Side-chain replacements in a nanobody designed against a DUF7673 protein

The target was a DUF7673 domain-containing protein from Pseudomonadota, possibly a single domain of a longer chain.

Target sequence: MSLIPDHGGELEGMRRRKSESTAKGGKAFLRLLSLAEAGDSGQHHTVARFIASTYKGQDFPYDLYNLRLVDVAIGDDMLTRLDALRWAQVDLHTLVTDGDQRIRAVLTRWDI

Starting nanobody sequence: EVQLVESGGGLVQAGGSLRLSCVASGITSDNDPLAWYRQPPGNERDWVATIIDDLTGYADSVKGRFTVSRDNAKNTLYLQMNSLEPEDTATYYCWDTIDKIWGQGTLVTVSS

The site comprised a helical stretch of the target from Leu11 to Leu30, including the basic Arg15, Lys18 and Lys27, and a segment of helix and loop from Trp87 to Asp98, including the hydrophobic Val90 and Leu95. Nanobody numbering is sequential along the chain. All structures and effects on binding were computed rather than measured. Each trial altered the working design, the best one up to that point.

1. Replacing isoleucine 98 with arginine in CDR3 impaired predicted binding. The isoleucine had packed against the target's Arg15, Lys18 and Ser19, whereas the variant could not be placed reliably on the target. A positive charge beside two basic residues was plausibly unwelcome, and the starting design was retained.

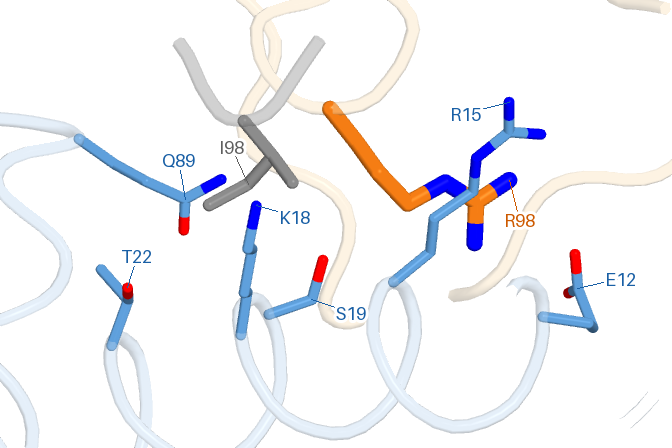
Isoleucine 98 to arginine near the target's Arg15, Lys18 and Ser19, with the old side chain gray, the new one orange and target residues blue. Here and below, any dashes link polar atoms that lie close in one sampled model; some don't hold up in repeat predictions, and the text doesn't count them.

2. The computed effect of changing asparagine 31 to arginine in CDR1 was detrimental. Asn31 had lain against the target's Ser19 and Ala23, with a backbone hydrogen bond to Ser19. No dependable pose emerged for the variant, so it was only a guess that the long, charged side chain fitted poorly against the helix.

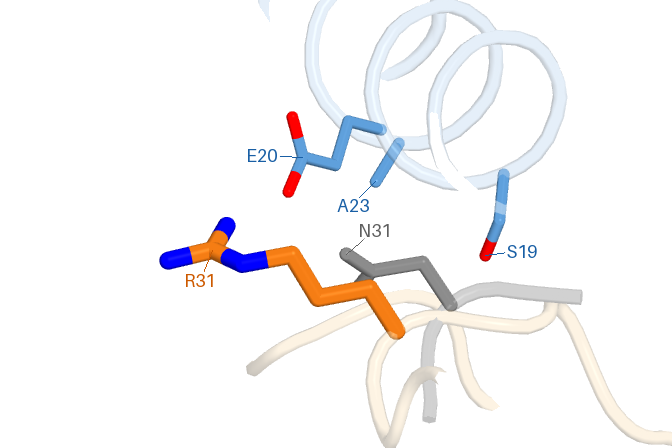
Asparagine 31 to arginine, with the target's Ser19, Glu20 and Ala23.

3. With asparagine 31 changed to threonine and isoleucine 98 to tyrosine, the modelled nanobody bound less favorably than the working design. Both original residues had touched the target's Ser19, and the variant's position was too uncertain to read new contacts. An aromatic ring may have crowded the helix, but the threonine could equally have been responsible.

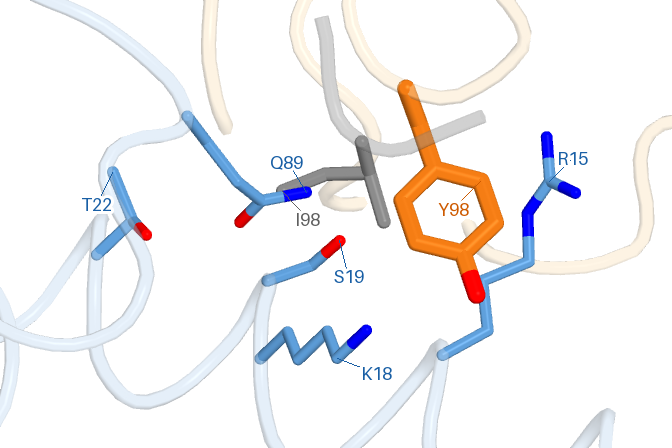
Isoleucine 98 to tyrosine, with the target's Arg15, Lys18, Ser19 and Thr22.

4. A variant changing isoleucine 27 to lysine in CDR1 and aspartate 54 to glutamine in CDR2 was expected to bind less tightly. Ile27 had rested on the target's Glu12, while Asp54 only grazed its Lys27. Lysine might have paired with that glutamate, but no convincing complex was obtained, and the two replacements could not be judged separately.

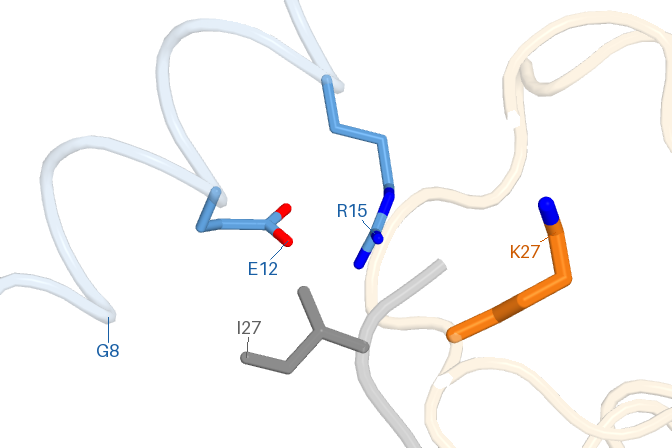
Isoleucine 27 to lysine, with the target's Gly8, Glu12 and Arg15.

5. Changing tyrosine 58 to phenylalanine in CDR2 left predicted binding about the same. The tyrosine had made no persistent contact, and the phenylalanine merely brushed the target's Thr97; elsewhere, the nanobody's Lys100 came away from the target's Gln89. The hydroxyl appeared to contribute little in this setting, and the tyrosine stayed.

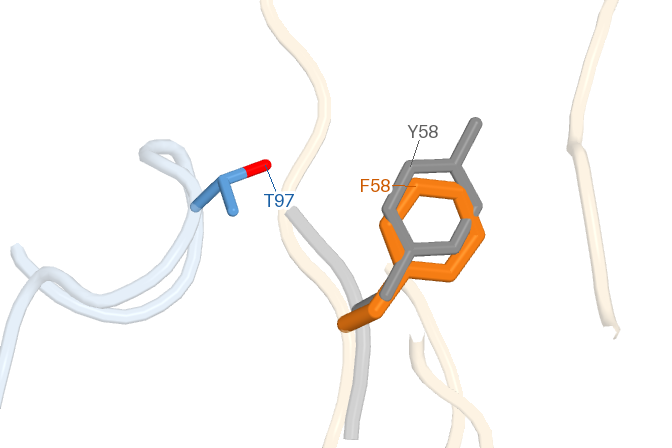
Tyrosine 58 to phenylalanine, with the target's Thr97.

6. The effect of changing threonine 50 to serine in CDR2 was strongly favorable for predicted binding. Both residues packed against the target's Leu95, but the surroundings shifted. The nanobody's Trp47 moved from the target's Thr94 to Leu95, and its Leu55 exchanged Gly26 for Leu30. Its Tyr58 gained a backbone hydrogen bond to the target's Thr97, while its Ile52 lost Thr22. Removing a methyl group probably let the hydrophobic surfaces settle together better. This became the working design.

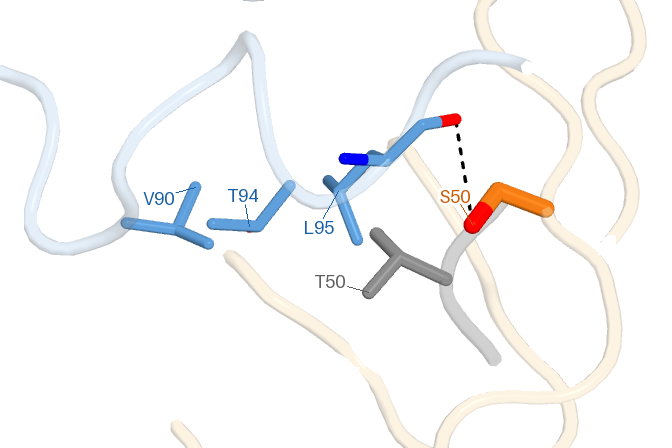
Threonine 50 to serine, with the target's Val90, Thr94 and Leu95.

7. The variant changing isoleucine 98 to leucine bound far less favorably in the model. Isoleucine had touched the target's Arg15, Lys18, Ser19 and Thr22; leucine kept only Ser19 and picked up Gln89. New contacts from the nanobody's Ile27 to Arg15 and Leu55 to Gly26 did not compensate. The two side chains are equally large, so the position of the branch seemed to matter in this version of the loop.

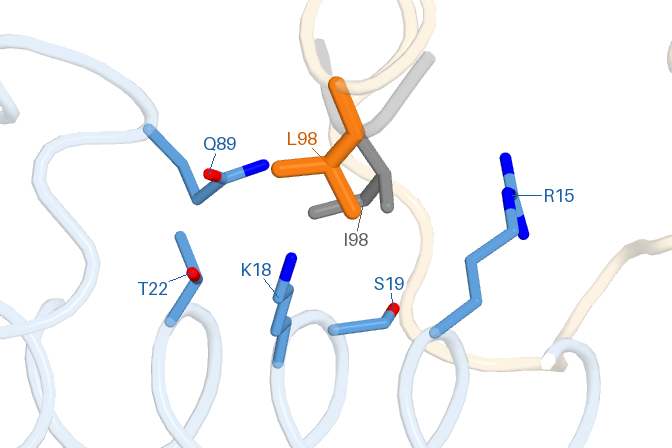
Isoleucine 98 to leucine, with the target's Arg15, Lys18, Ser19, Thr22 and Gln89.

8. Changing serine 29 to aspartate in CDR1 together with aspartate 99 to glutamine in CDR3 gave a nanobody expected to bind much less tightly. Ser29 had only skimmed the target's Arg15 and Ser19, but Asp99 had formed a salt bridge with Arg15. The variant found no well-defined pose. Losing that charge pair was the likelier explanation, although neither replacement was tried alone.

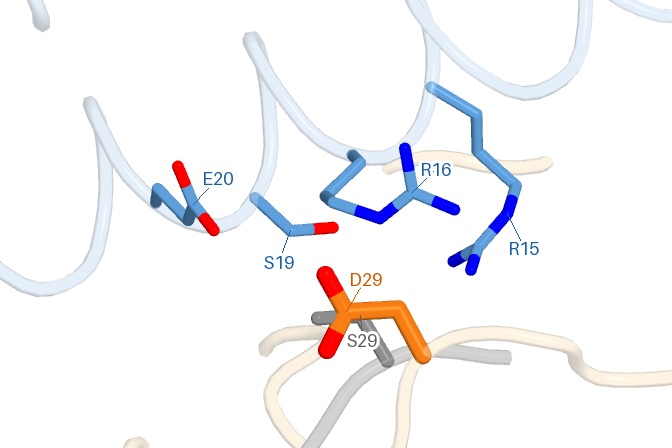
Serine 29 to aspartate, with the target's Arg15, Arg16, Ser19 and Glu20.

9. Predicted binding improved when asparagine 31 was changed to histidine and lysine 100, in CDR3, to arginine. Histidine lay against the target's Ser19 and Glu20, as the asparagine by then did. Where lysine had simply packed on the target's Gln89, arginine hydrogen-bonded to its backbone, an interaction well suited to a guanidinium group. The nanobody's Asp54 lost a salt bridge to the target's Lys27. Neither replacement could be credited individually, and both were carried forward.

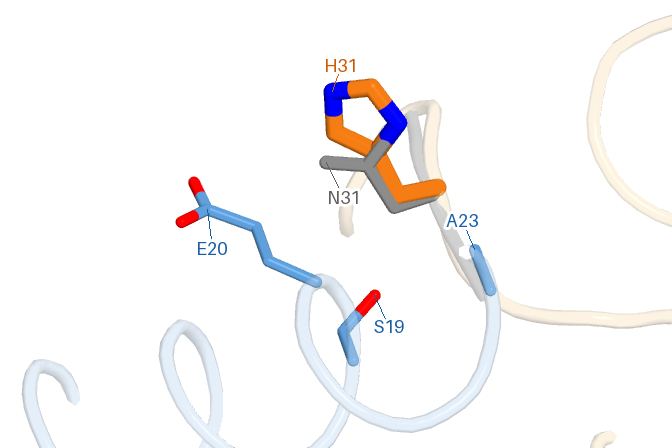
Asparagine 31 to histidine, with the target's Ser19, Glu20 and Ala23.

10. In this new working design, changing isoleucine 98 to leucine had a severely detrimental computed effect. The isoleucine still lay along the target's Arg15, Lys18, Ser19 and Thr22, while the leucine variant could not be positioned with any certainty. This again suggested that the loop, as it then sat, depended on the shape of isoleucine.

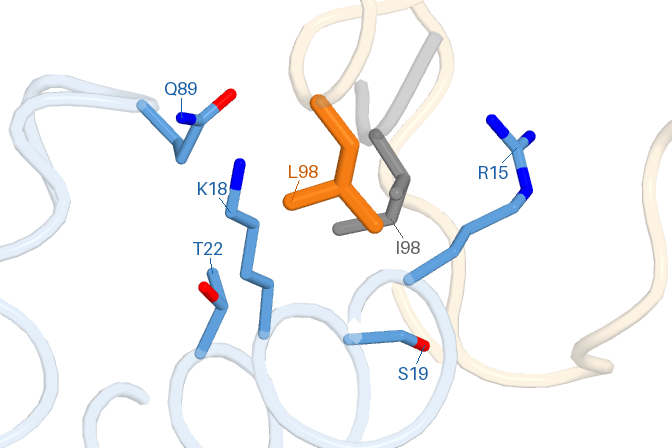
Isoleucine 98 to leucine, with the target's Arg15, Lys18, Ser19 and Thr22.

11. With aspartate 32 changed to glutamate in CDR1, the modelled complex was much less favorable. Glutamate preserved the salt bridge to the target's Arg15 and the hydrogen bonds to Ser19, so its own contacts did not explain the loss. The nanobody's Thr28 and Pro33 gained contacts with the helix, but its Ile98 lost Arg15 and Thr22. The extra methylene may have displaced neighboring packing, and the aspartate was kept.

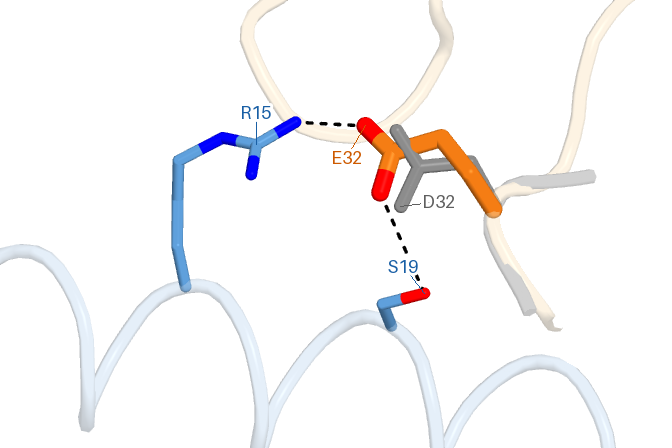
Aspartate 32 to glutamate, with the target's Arg15 and Ser19.

12. A variant changing tryptophan 95 to methionine and threonine 97 to valine, both in CDR3, was expected to bind more tightly. The tryptophan had made no lasting contact, whereas methionine packed on the target's Val90. Threonine had touched that same Val90; valine instead met the target's Leu95 and formed a backbone-to-backbone hydrogen bond with Gln89. In CDR1, Ile27 reached the target's Leu11 and Ser29 its Arg15 and Arg16, although the nanobody lost some of its contacts with Ser19. A flexible nonpolar chain and a methyl in place of a hydroxyl plausibly suited the hydrophobic patch. Their separate contributions were unknown, and both joined the working design.

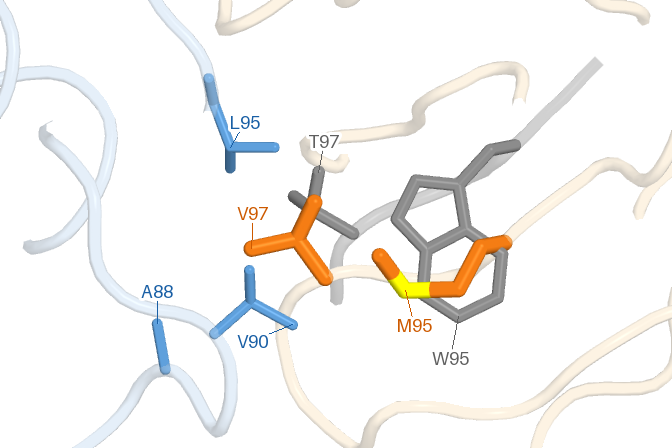
Tryptophan 95 to methionine and threonine 97 to valine, with the target's Ala88, Val90 and Leu95.

13. Changing arginine 100 to methionine left predicted binding essentially unchanged. By this stage the arginine was packing against the target's Val90. Methionine touched both Val90 and Gln89, and the nanobody's Ile98 gained the target's Ala88. A long side chain seemed sufficient here without a charge, but with no clear gain the arginine remained.

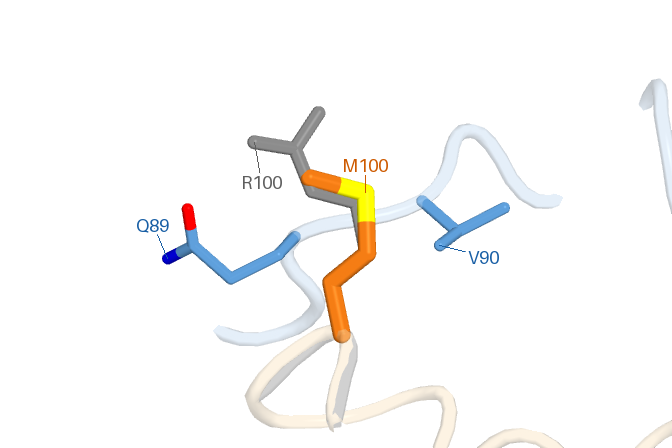
Arginine 100 to methionine, with the target's Gln89 and Val90.

14. The combined effect of changing threonine 56 to glutamine in CDR2 and isoleucine 98 to leucine was roughly neutral in the model. Either residue at 56 made only glancing contact with the target's Thr97. Leucine retained the packing on Arg15 and Lys18 and a backbone hydrogen bond with Gln89, and added Ser19 and Ala88, while the nanobody's Ile52 lost Ala23. The altered CDR3, now held by its backbone, may have accommodated leucine better than before, though a contribution from the glutamine could not be excluded. Neither replacement was adopted.

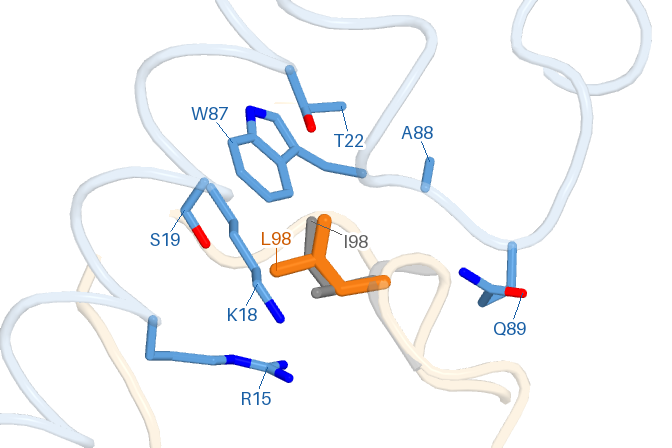
Isoleucine 98 to leucine, with the target's Arg15, Lys18, Ser19, Ala88 and Gln89.

15. With aspartate 32 and aspartate 96, the latter in CDR3, both changed to glutamine, the nanobody bound far less favorably in the calculations. Each aspartate had formed a salt bridge with the target's Arg15. Gln32 kept only the hydrogen bond to Ser19, and Gln96 made no sustained contact. The nanobody's Ile27 lost Leu11 and Arg15, and its Ser29 also left Arg15. Neutral amides apparently could not stand in for the carboxylates around this arginine.

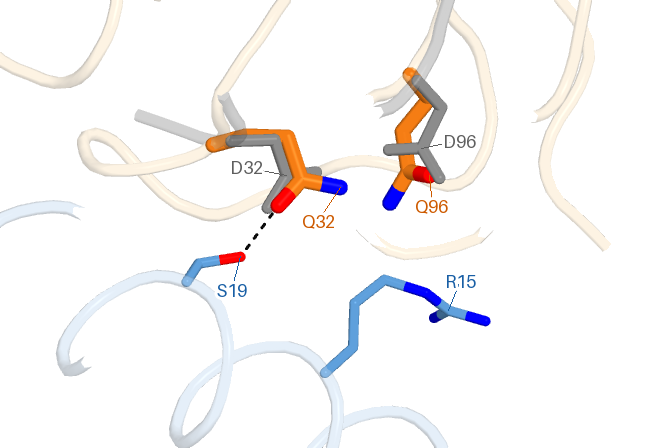
Aspartate 32 to glutamine and aspartate 96 to glutamine, with the target's Arg15 and Ser19.

16. Taken alone, changing aspartate 96 to alanine was expected to weaken binding. The salt bridge to the target's Arg15 gave way to a marginal contact. The nanobody's Ile27 and Ser29 lost the same contacts as in the previous trial, while its Thr28 gained Glu12 and its Ile98 gained Ser19. Asp96 therefore seemed to matter in its own right, perhaps by holding the arginine where CDR1 could pack against it.

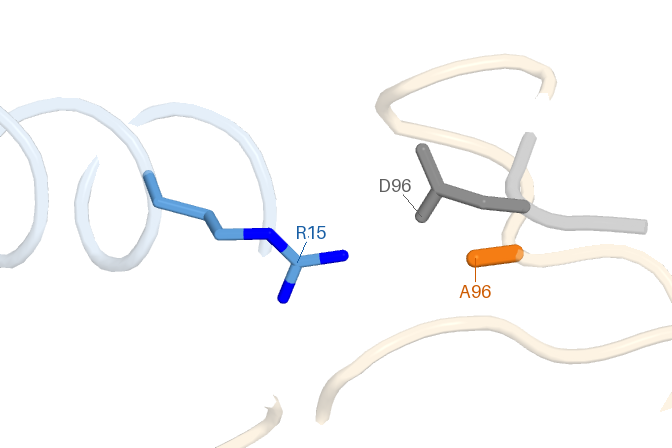
Aspartate 96 to alanine, with the target's Arg15.

The best design was the one from trial 12, carrying His31, Ser50, Met95, Val97 and Arg100. Its interface was confidently modelled, and its predicted binding was far better than that of the starting nanobody.

Final nanobody sequence: EVQLVESGGGLVQAGGSLRLSCVASGITSDHDPLAWYRQPPGNERDWVASIIDDLTGYADSVKGRFTVSRDNAKNTLYLQMNSLEPEDTATYYCMDVIDRIWGQGTLVTVSS

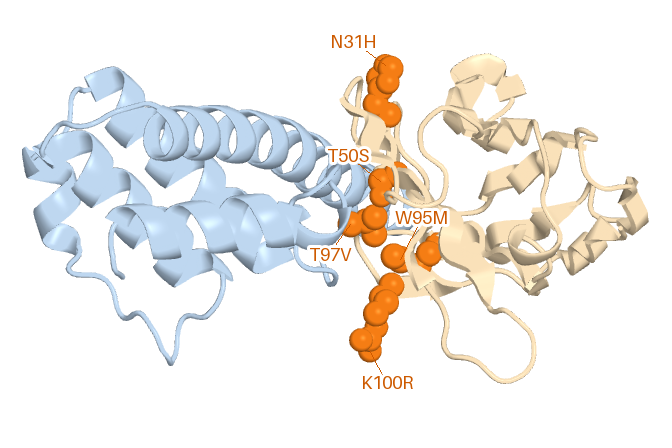
The whole final complex, with the target pale blue, the nanobody pale orange and the side chains that differ from the start as orange spheres.

On the target's helix, the predictions favored surrounding Arg15 with short acidic side chains, supplied by the nanobody's Asp32, Asp96 and Asp99. Every variant that neutralized one of them fared worse, though only position 96 was changed alone, and even glutamate at 32 was costly. Beside them, position 98 wanted an aliphatic residue against the target's Arg15 and Lys18, with isoleucine the most dependable and leucine tolerated only in one later combination.

At the target's Val90 and Leu95, the predictions favored a small serine at nanobody position 50, which in the final model hydrogen-bonded to the Leu95 backbone. It was flanked by nonpolar packing from the nanobody's Trp47, Ile52 and the jointly introduced Met95 and Val97. Backbone hydrogen bonds from the nanobody's Val97 and Ile98 to the target's Gln89, and salt bridges from its Asp53 and Asp54 to the target's Lys27, added polar support. Position 100 accepted either arginine or methionine. The changes to avoid, by these predictions, were arginine at 31 or 98, the extra methyl of threonine at 50, lengthening Asp32, and removing negative charge around the target's Arg15.